# Exploring a nanobody interface with a Legionella conjugative transfer protein

The target is a conjugative transfer protein from Legionella: MKGYTGVVFALLFSTGFVYSANAHWLTNLIATREGAAVGLRVKAADKKNGFFSAHGFILFYASTCPHCHQFAPVLKRWCERHHAQVLPLSFDNHALPDFPDFSSATTEWVNAAFQGLAIQYPALFILNFKTQTLYPVGFGAMTESELNARMASLMPKIIAHERGESRP

The binder is a nanobody that starts as: QVKLEESGGGLVQAGGSLRLSCAASGSISSLDGMGWFRQAPGKEREFVADIRLSDGKTYYADSVKGRFTIYRDNYKNTVYLQMNSLKPEDTAVYYCNAEDYETFEEYWGQGTQVTVSS

A model of the two together, with the target as the first chain:
């Protein structure tokens, strides 16, 4: 039950997604060079895909996890249909077949996402690129119909929440 | 293991008011988001309003903002939707929805019919 002693790391993300946390301690400093480019892409986004021009998925996984292998193709197909981006975060620094490009699930990512809850994988979150807010989607291997249903209820809630939070 | 029980639906004339209630029971200690969706015949289910039980923040769909108010009781196990200035387009089955912040599970009530006559 031992945390790391001062292991320091900076990660670069290649997709315009930035590794991020809840607002106050994992700073926009990691959001860095890619965050401004993401904001500009919002203006060019297909209107029917407006949600995913400002949001993307964060997937926590381990390559040895059977449920992660079961879920990955479901998520990949879903993201292709909805033009959503995924940042796969590996606990064991190995890829899943469906997600050959990945980044490490750093302590900063884990703390931002799980916030003291038990770590489970696969775990899926929605990231707002601008605010760096993480919204939990679900744990475990959701089926396609479960993912569809969850996203249908979650997306309008996120939209309403973000309009409420942006008020002067 | 959460049960949601709606009540308060009915028939009302345009311009009238109704109050919906949703009582949560069971393993409710980790619930945080509770609120309402609605579904009119032939349409997809749409978001109406939500309240975060931990701090009382409220969120509304644009179509109901200013007319509907969501609030919770002092015990945080019941939420209400006060619906004022009702219009025929508010006619739908209204479903209570709740989220558990530890498991990310969603729960749904059975729905209560609201009918607004012109």
């Amino acid at each position: 039950m031992k945390g790391y002693t001062g292991v320091v790391f900076a990660l670069l993300f290649s997709t315009g997604f930035v590794y991020s946390a809840n607002a106050h301690w994992l700073t926009n400093l990691i959001a860095t060079r890619e965050g401004a480019a993401v904001g500009l892409r919002v203006k060019a986004a297909d209107k029917k895909n407006g949600f995913f021009s400002a949001h993307g998925f964060i997937l926590f996984y381990a390559s040895t996890c059977p449920h992660c292998h079961q879920f990955a193709p479901v998520l990949k197909r879903w993201c292709e249909r909805h033009h959503a981006q995924v940042l796969p975060l590996s606990f064991d620094n190995h890829a899943l077949p469906d997600f050959p490009d990945f980044s490490s699930a750093t302590t900063e990512w884990v703390n931002a996402a799980f916030q003291g809850l038990a770590i489970q994988y696969p775990a899926l979150f929605i990231l707002n690129f601008k605010t760096q807010t993480l919204y939990p989607v679900g744990f475990g291997a959701m089926t396609e119909s479960e993912l569809n249903a969850r996203m249908a209820s979650l997306m309008p809630k996120i939209i309403a929440h973000e309009r409420g939070e942006s008020r002067p | 293991q959460v049960k949601l029980e709606e009540s308060g639906g009915g028939l009302v004339q345009a311009g009238g008011s109704l109050r919906l209630s949703c009582a949560a029971s069971g393993s409710i200690s980790s619930l945080d988001g509770m609120g309402w969706f609605r579904q009119a015949p032939g349409k997809e289910r749409e978001f109406v309003a939500d309240i975060r039980l931990s701090d009382g923040k409220t969120y509304y769909a644009d179509s109901v903002k200013g007319r509907f108010t969501i609030y919770r009781d002092n015990y945080k196990n019941t939420v209400y939707l006060q619906m004022n200035s009702l219009k025929p387009e508010d006619t739908a089955v209204y479903y209570c929805n709740a989220e558990d912040y530890e498991t990310f599970e969603e729960y749904w009530g059975q729905g209560t019919q609201v009918t607004v006559s012109s």

Residues are numbered sequentially along each chain, without an antibody numbering scheme. Every structure and change in binding here is computed rather than measured.

The target site includes a helical stretch bearing Arg150, Ser153, Lys157, Ala160 and His161, and a nonpolar patch formed by loop residue Leu117 and strand residues Pro136, Val137 and Phe139. Each design is compared with the parent sequence, the best one so far.

## Tyr59Trp and Phe104Gly

The binder's Tyr59, in CDR2, rests against target Ala160 and His161, while Phe104, in CDR3, covers target Phe125 and Pro136 through Phe139. Is pairing Tyr59Trp with Phe104Gly bad news for binding?

Yes, predicted binding is far worse, and the parent stays. No reliable bound arrangement emerges. Glycine may leave the nonpolar patch uncovered, but this design cannot separate the swaps.

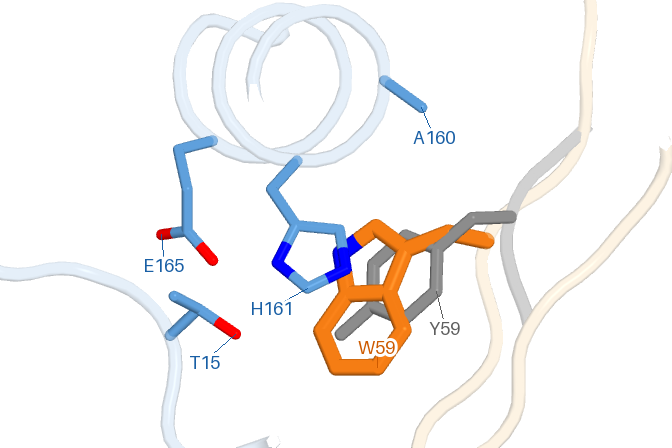
Tyr59Trp near target Ala160 and His161, with the old side chain gray, the new one orange and target residues blue. Throughout, dashed lines are the polar contacts of just the one model drawn; the text goes by what most predictions agree on, which may be fewer bonds.

## Tyr101His

In the binder's CDR3, Tyr101 only grazes target Leu117. Does Tyr101His make the binder less effective?

No, it is predicted to be more effective, and this becomes the parent sequence. Histidine grazes Leu117 too, so the contacts do not explain the gain.

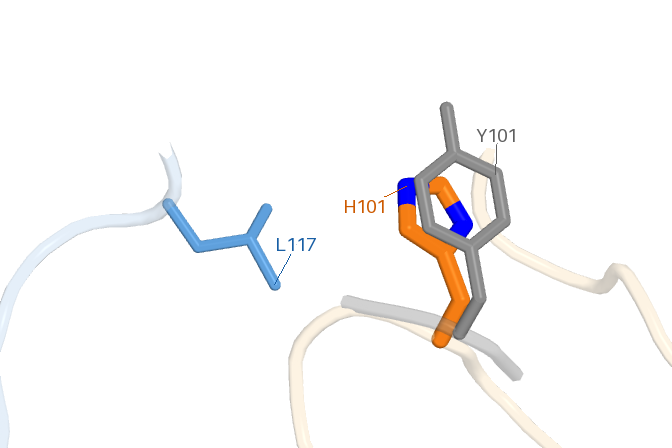
Tyr101His beside target Leu117.

## His101Ile

His101Ile puts a branched, nonpolar side chain where the binder's histidine brushes target Leu117. True or false: this strengthens binding?

False; modelled binding weakens, so His101 stays. Isoleucine makes only glancing contact with Leu117, and the binder shifts on the target. Branching close to the backbone may suit this loop poorly.

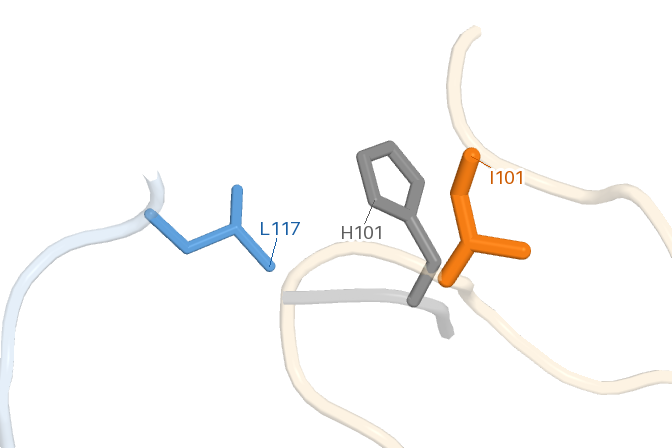
His101Ile beside target Leu117.

## Asp32Lys and Tyr59Trp

The binder's Asp32, in CDR1, has no lasting target contact, while Tyr59 lies against target Ala160 and His161. Should Asp32Lys with Tyr59Trp keep, gain or lose binding?

It is expected to gain, and both swaps enter the parent sequence. Lys32 brushes target Pro136, and Trp59 keeps tyrosine's partners. Elsewhere, binder Phe104 gains contact with target Leu117, while binder Lys57 loses its salt bridge to target Glu165. Neither swap can take the credit alone.

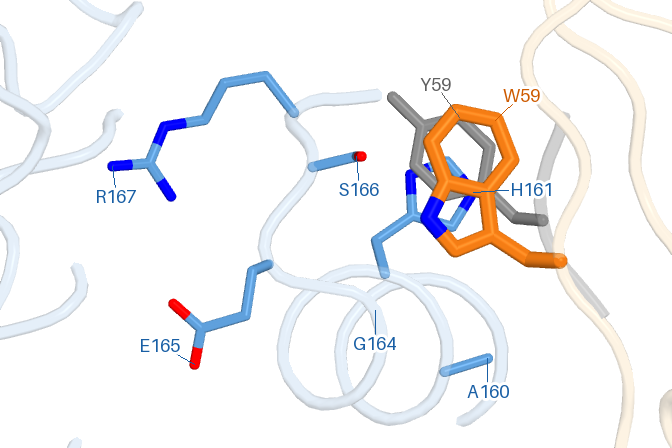
Tyr59Trp near target Ala160, His161 and Glu165.

## Asp100Asn and Glu105Lys

Neither Asp100 nor Glu105, both in the binder's CDR3, touches the target consistently. Is combining Asp100Asn and Glu105Lys bad news?

No, the prediction is good news, and both are carried forward. The new residues also lack steady contacts, and binder Phe104 loses touch with target Phe125 and Gly138. The contacts offer no explanation, though removing negative charges might ease repulsion within this acidic loop.

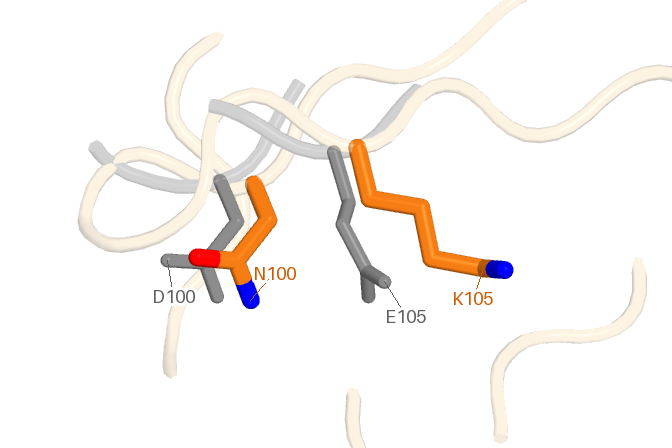
Asp100Asn and Glu105Lys, with no target residue near enough to draw.

## Trp59Tyr and Glu99Tyr

Binder Trp59 sits against target Ala160 and His161, and Glu99, in CDR3, forms salt bridges with target Arg150 and Lys157. Do Trp59Tyr and Glu99Tyr make the binder less effective?

Yes, far less in the prediction, and neither is kept. The binder cannot be placed with confidence. Losing the acid that pairs with those positive charges is a plausible cause, although both positions change at once.

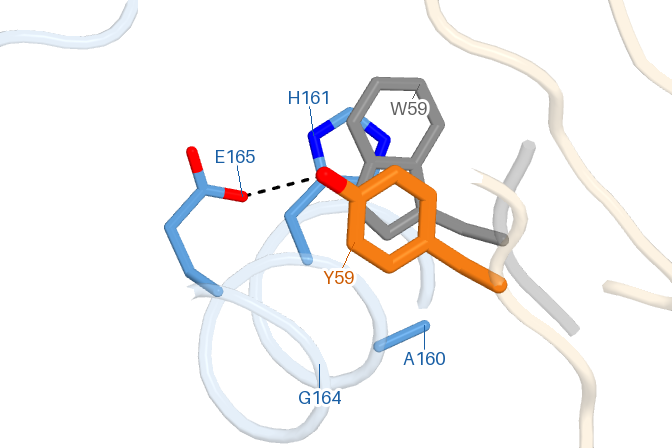
Trp59Tyr near target Ala160 and His161.

## Glu99Thr

Glu99Thr replaces the binder's acid between target Arg150 and Lys157 with a short, neutral, polar residue. True or false: binding improves?

False; computed binding is far weaker, and Glu99 stays. Threonine hydrogen-bonds to Lys157, but the salt bridges disappear, as does binder Phe104's contact with target Leu117. A hydrogen bond seems a poor substitute for charge pairing here.

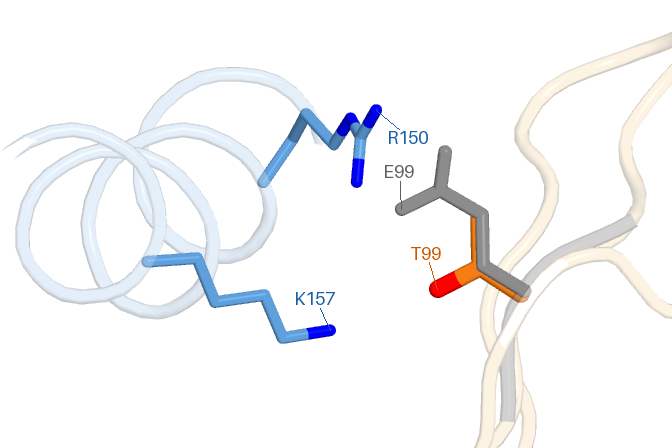
Glu99Thr with target Arg150 and Lys157.

## Glu102Arg

Glu102, in the binder's CDR3, leans on target Leu117. Should reversing its charge with Glu102Arg keep, gain or lose binding?

It is expected to keep about the same binding, and the parent is unchanged. Arginine lightly touches target Leu117 and Phe139. With no salt bridge to break, charge may matter little at this position.

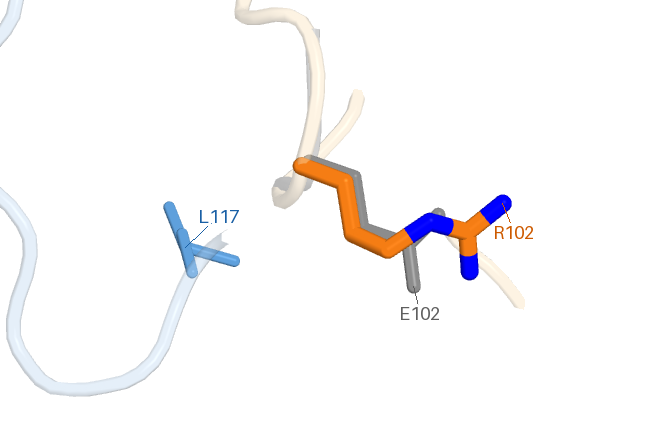
Glu102Arg beside target Leu117.

## Trp59Tyr

Trp59Tyr alone restores the binder's original ring where tryptophan meets target Ala160 and His161. Is that bad news for binding?

No, it is predicted to be neither good nor bad, so Trp59 remains. Tyrosine keeps those contacts and adds a hydrogen bond to His161. This suggests that Asp32Lys drives the earlier paired gain, and Glu99Tyr the loss in its pair.

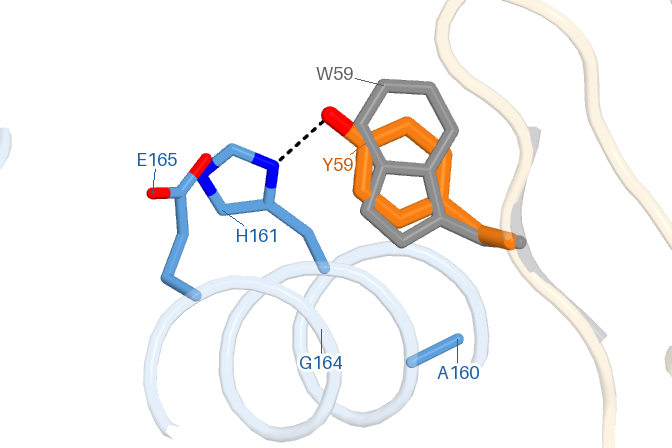
Trp59Tyr with target Ala160, His161, Gly164 and Glu165.

## Glu99Gln and Glu106Trp

Binder Glu99 and Glu106, both in CDR3, form salt bridges with target Arg150 and Lys157. Glu106 also hydrogen-bonds to target Ser153. Do Glu99Gln and Glu106Trp leave the binder less effective?

Yes, modelled binding falls sharply, and the parent stands. No dependable complex is predicted. Removing both acids probably leaves the target's positive charges poorly matched, though each swap's share is unclear.

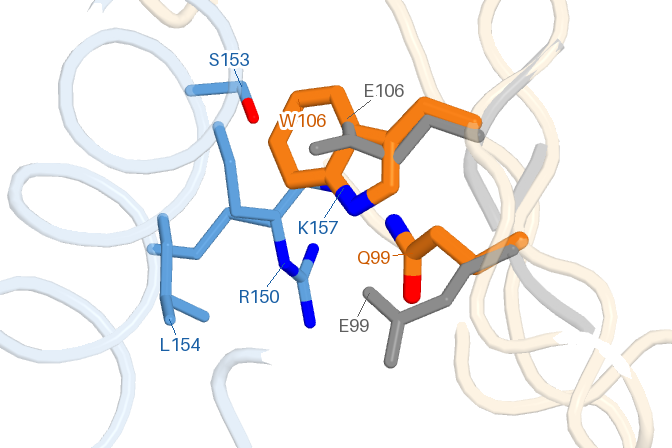
Glu99Gln and Glu106Trp overlaid on the parent's pose, near target Arg150, Ser153 and Lys157.

## Phe104Val

The binder's Phe104 now lies across target Leu117, Pro136 and Phe139. True or false: Phe104Val strengthens binding?

False; predicted binding is essentially unchanged, and Phe104 is retained. Valine gives up Leu117 but nestles against target Pro136, Val137, Gly138 and Phe139. A smaller nonpolar side chain apparently serves this patch about as well as an aromatic ring.

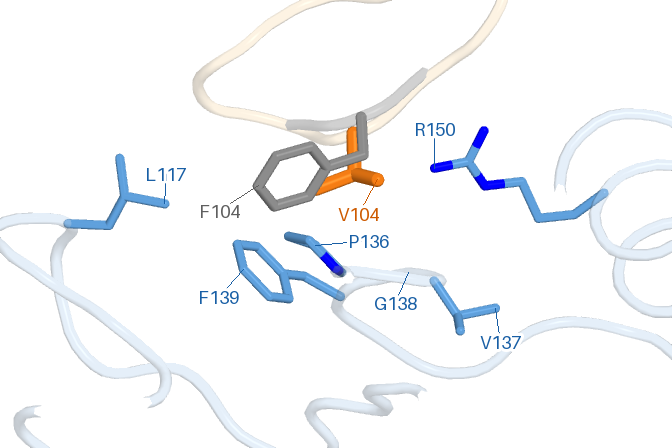
Phe104Val with target Leu117 and Pro136 through Phe139.

## Glu99Leu

Glu99Leu puts a hydrocarbon of similar bulk in place of the binder's acid facing target Arg150 and Lys157. Should this design keep, gain or lose binding?

It is expected to lose a great deal and is set aside. Its placement on the target is uncertain. As with threonine, the missing negative charge is the likely reason.

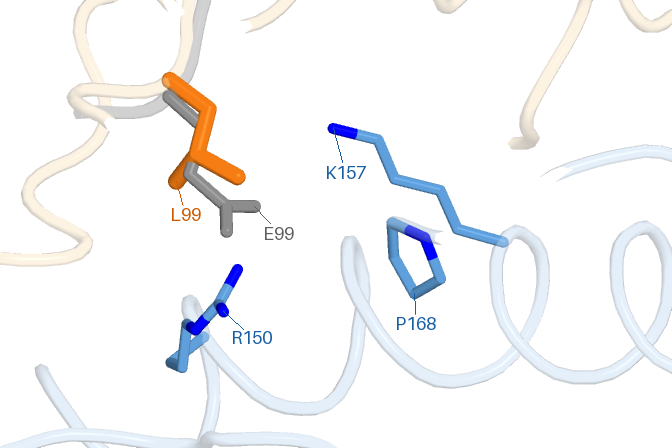
Glu99Leu near target Arg150 and Lys157.

## Phe104Lys

Phe104Lys introduces a flexible, positive side chain where the binder's ring meets target Leu117, Pro136 and Phe139. Is this bad news?

Yes, computed binding is far worse, so Phe104 stays. There is no trustworthy arrangement to inspect, but burying a charge against nonpolar residues is probably costly, because nothing there replaces its surrounding water.

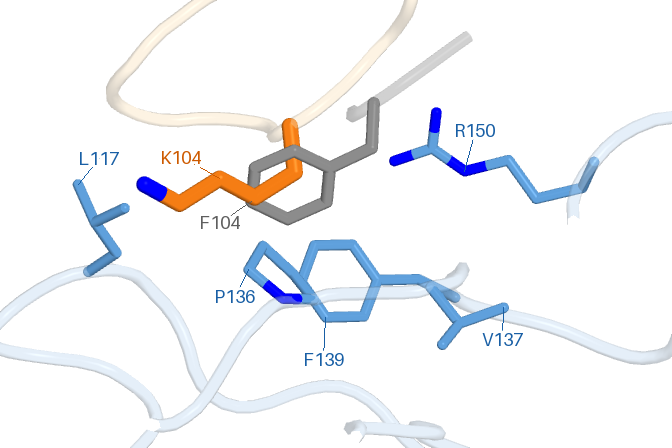
Phe104Lys near target Leu117, Pro136 and Phe139.

## Trp59Gly

Trp59Gly removes the binder side chain that rests on target Ala160 and His161. Does it make the binder less effective?

No, it is predicted to be about equally effective, and the parent sequence is kept. Glycine only skims those residues, suggesting that the ring's contacts contribute little. That also points toward Phe104Gly as the cause of the first design's loss.

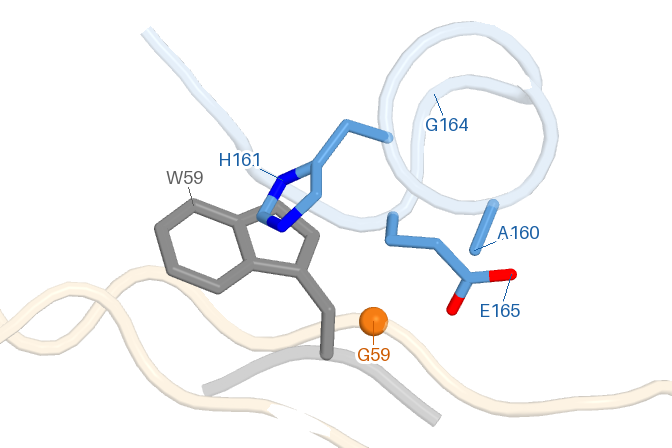
Trp59Gly beside target Ala160 and His161.

## Glu106Trp

Binder Glu106 pairs with target Arg150 and Lys157 and hydrogen-bonds to Ser153. True or false: Glu106Trp alone strengthens binding?

False; predicted binding is far weaker, and Glu106 stays. Tryptophan lies against target Arg150, Ser153, Leu154 and Lys157. Binder Asp50 gains a salt bridge to target Lys157 and contact with His161, and binder Phe104 reaches target Phe125.

However, besides Glu106's own bonds, the binder loses Asn97's hydrogen bond to Lys157, Glu99's salt bridge to Arg150 and Trp108's contact with Ser153. The new contacts seem unable to repay the damage to this polar network.

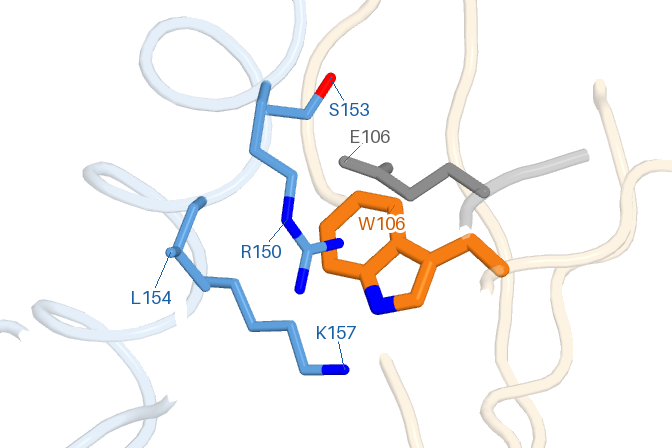
Glu106Trp with target Arg150, Ser153, Leu154 and Lys157.

## The resulting binder and what the target wants

The best design carries Asp32Lys, Tyr59Trp, Asp100Asn, Tyr101His and Glu105Lys. It is predicted to bind far better than the start, with a confidently modelled interface.

Its sequence is: QVKLEESGGGLVQAGGSLRLSCAASGSISSLKGMGWFRQAPGKEREFVADIRLSDGKTWYADSVKGRFTIYRDNYKNTVYLQMNSLKPEDTAVYYCNAENHETFKEYWGQGTQVTVSS

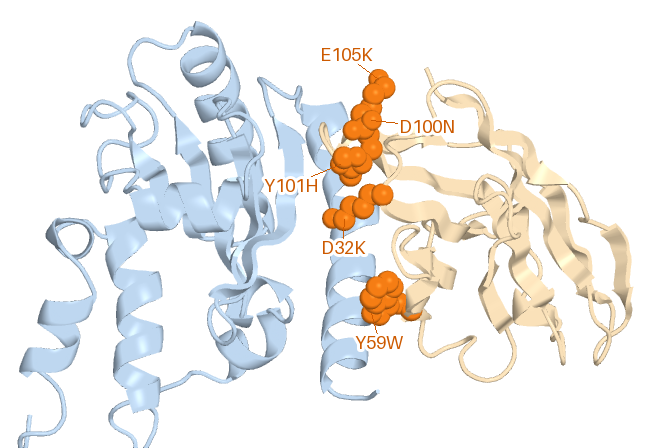
The final complex, with the target pale blue, the binder pale orange and side chains that differ from the start as orange spheres.

Above all, the predictions favor glutamates at binder positions 99 and 106, facing target Arg150 and Lys157. They also favor a nonpolar side chain at binder position 104, either phenylalanine or valine, over target Pro136 and Phe139. Binder framework residues Phe37, Phe47 and Trp108 rest on the helix, but their importance is untested.

Binder positions 59 and 102 tolerate the swaps tried. The predicted gains come with changes at or beyond the interface's edge: His101, probably Lys32, and Asn100 together with Lys105. The predictions argue against neutral residues at 99, tryptophan at 106, isoleucine at 101, and lysine or probably glycine at 104.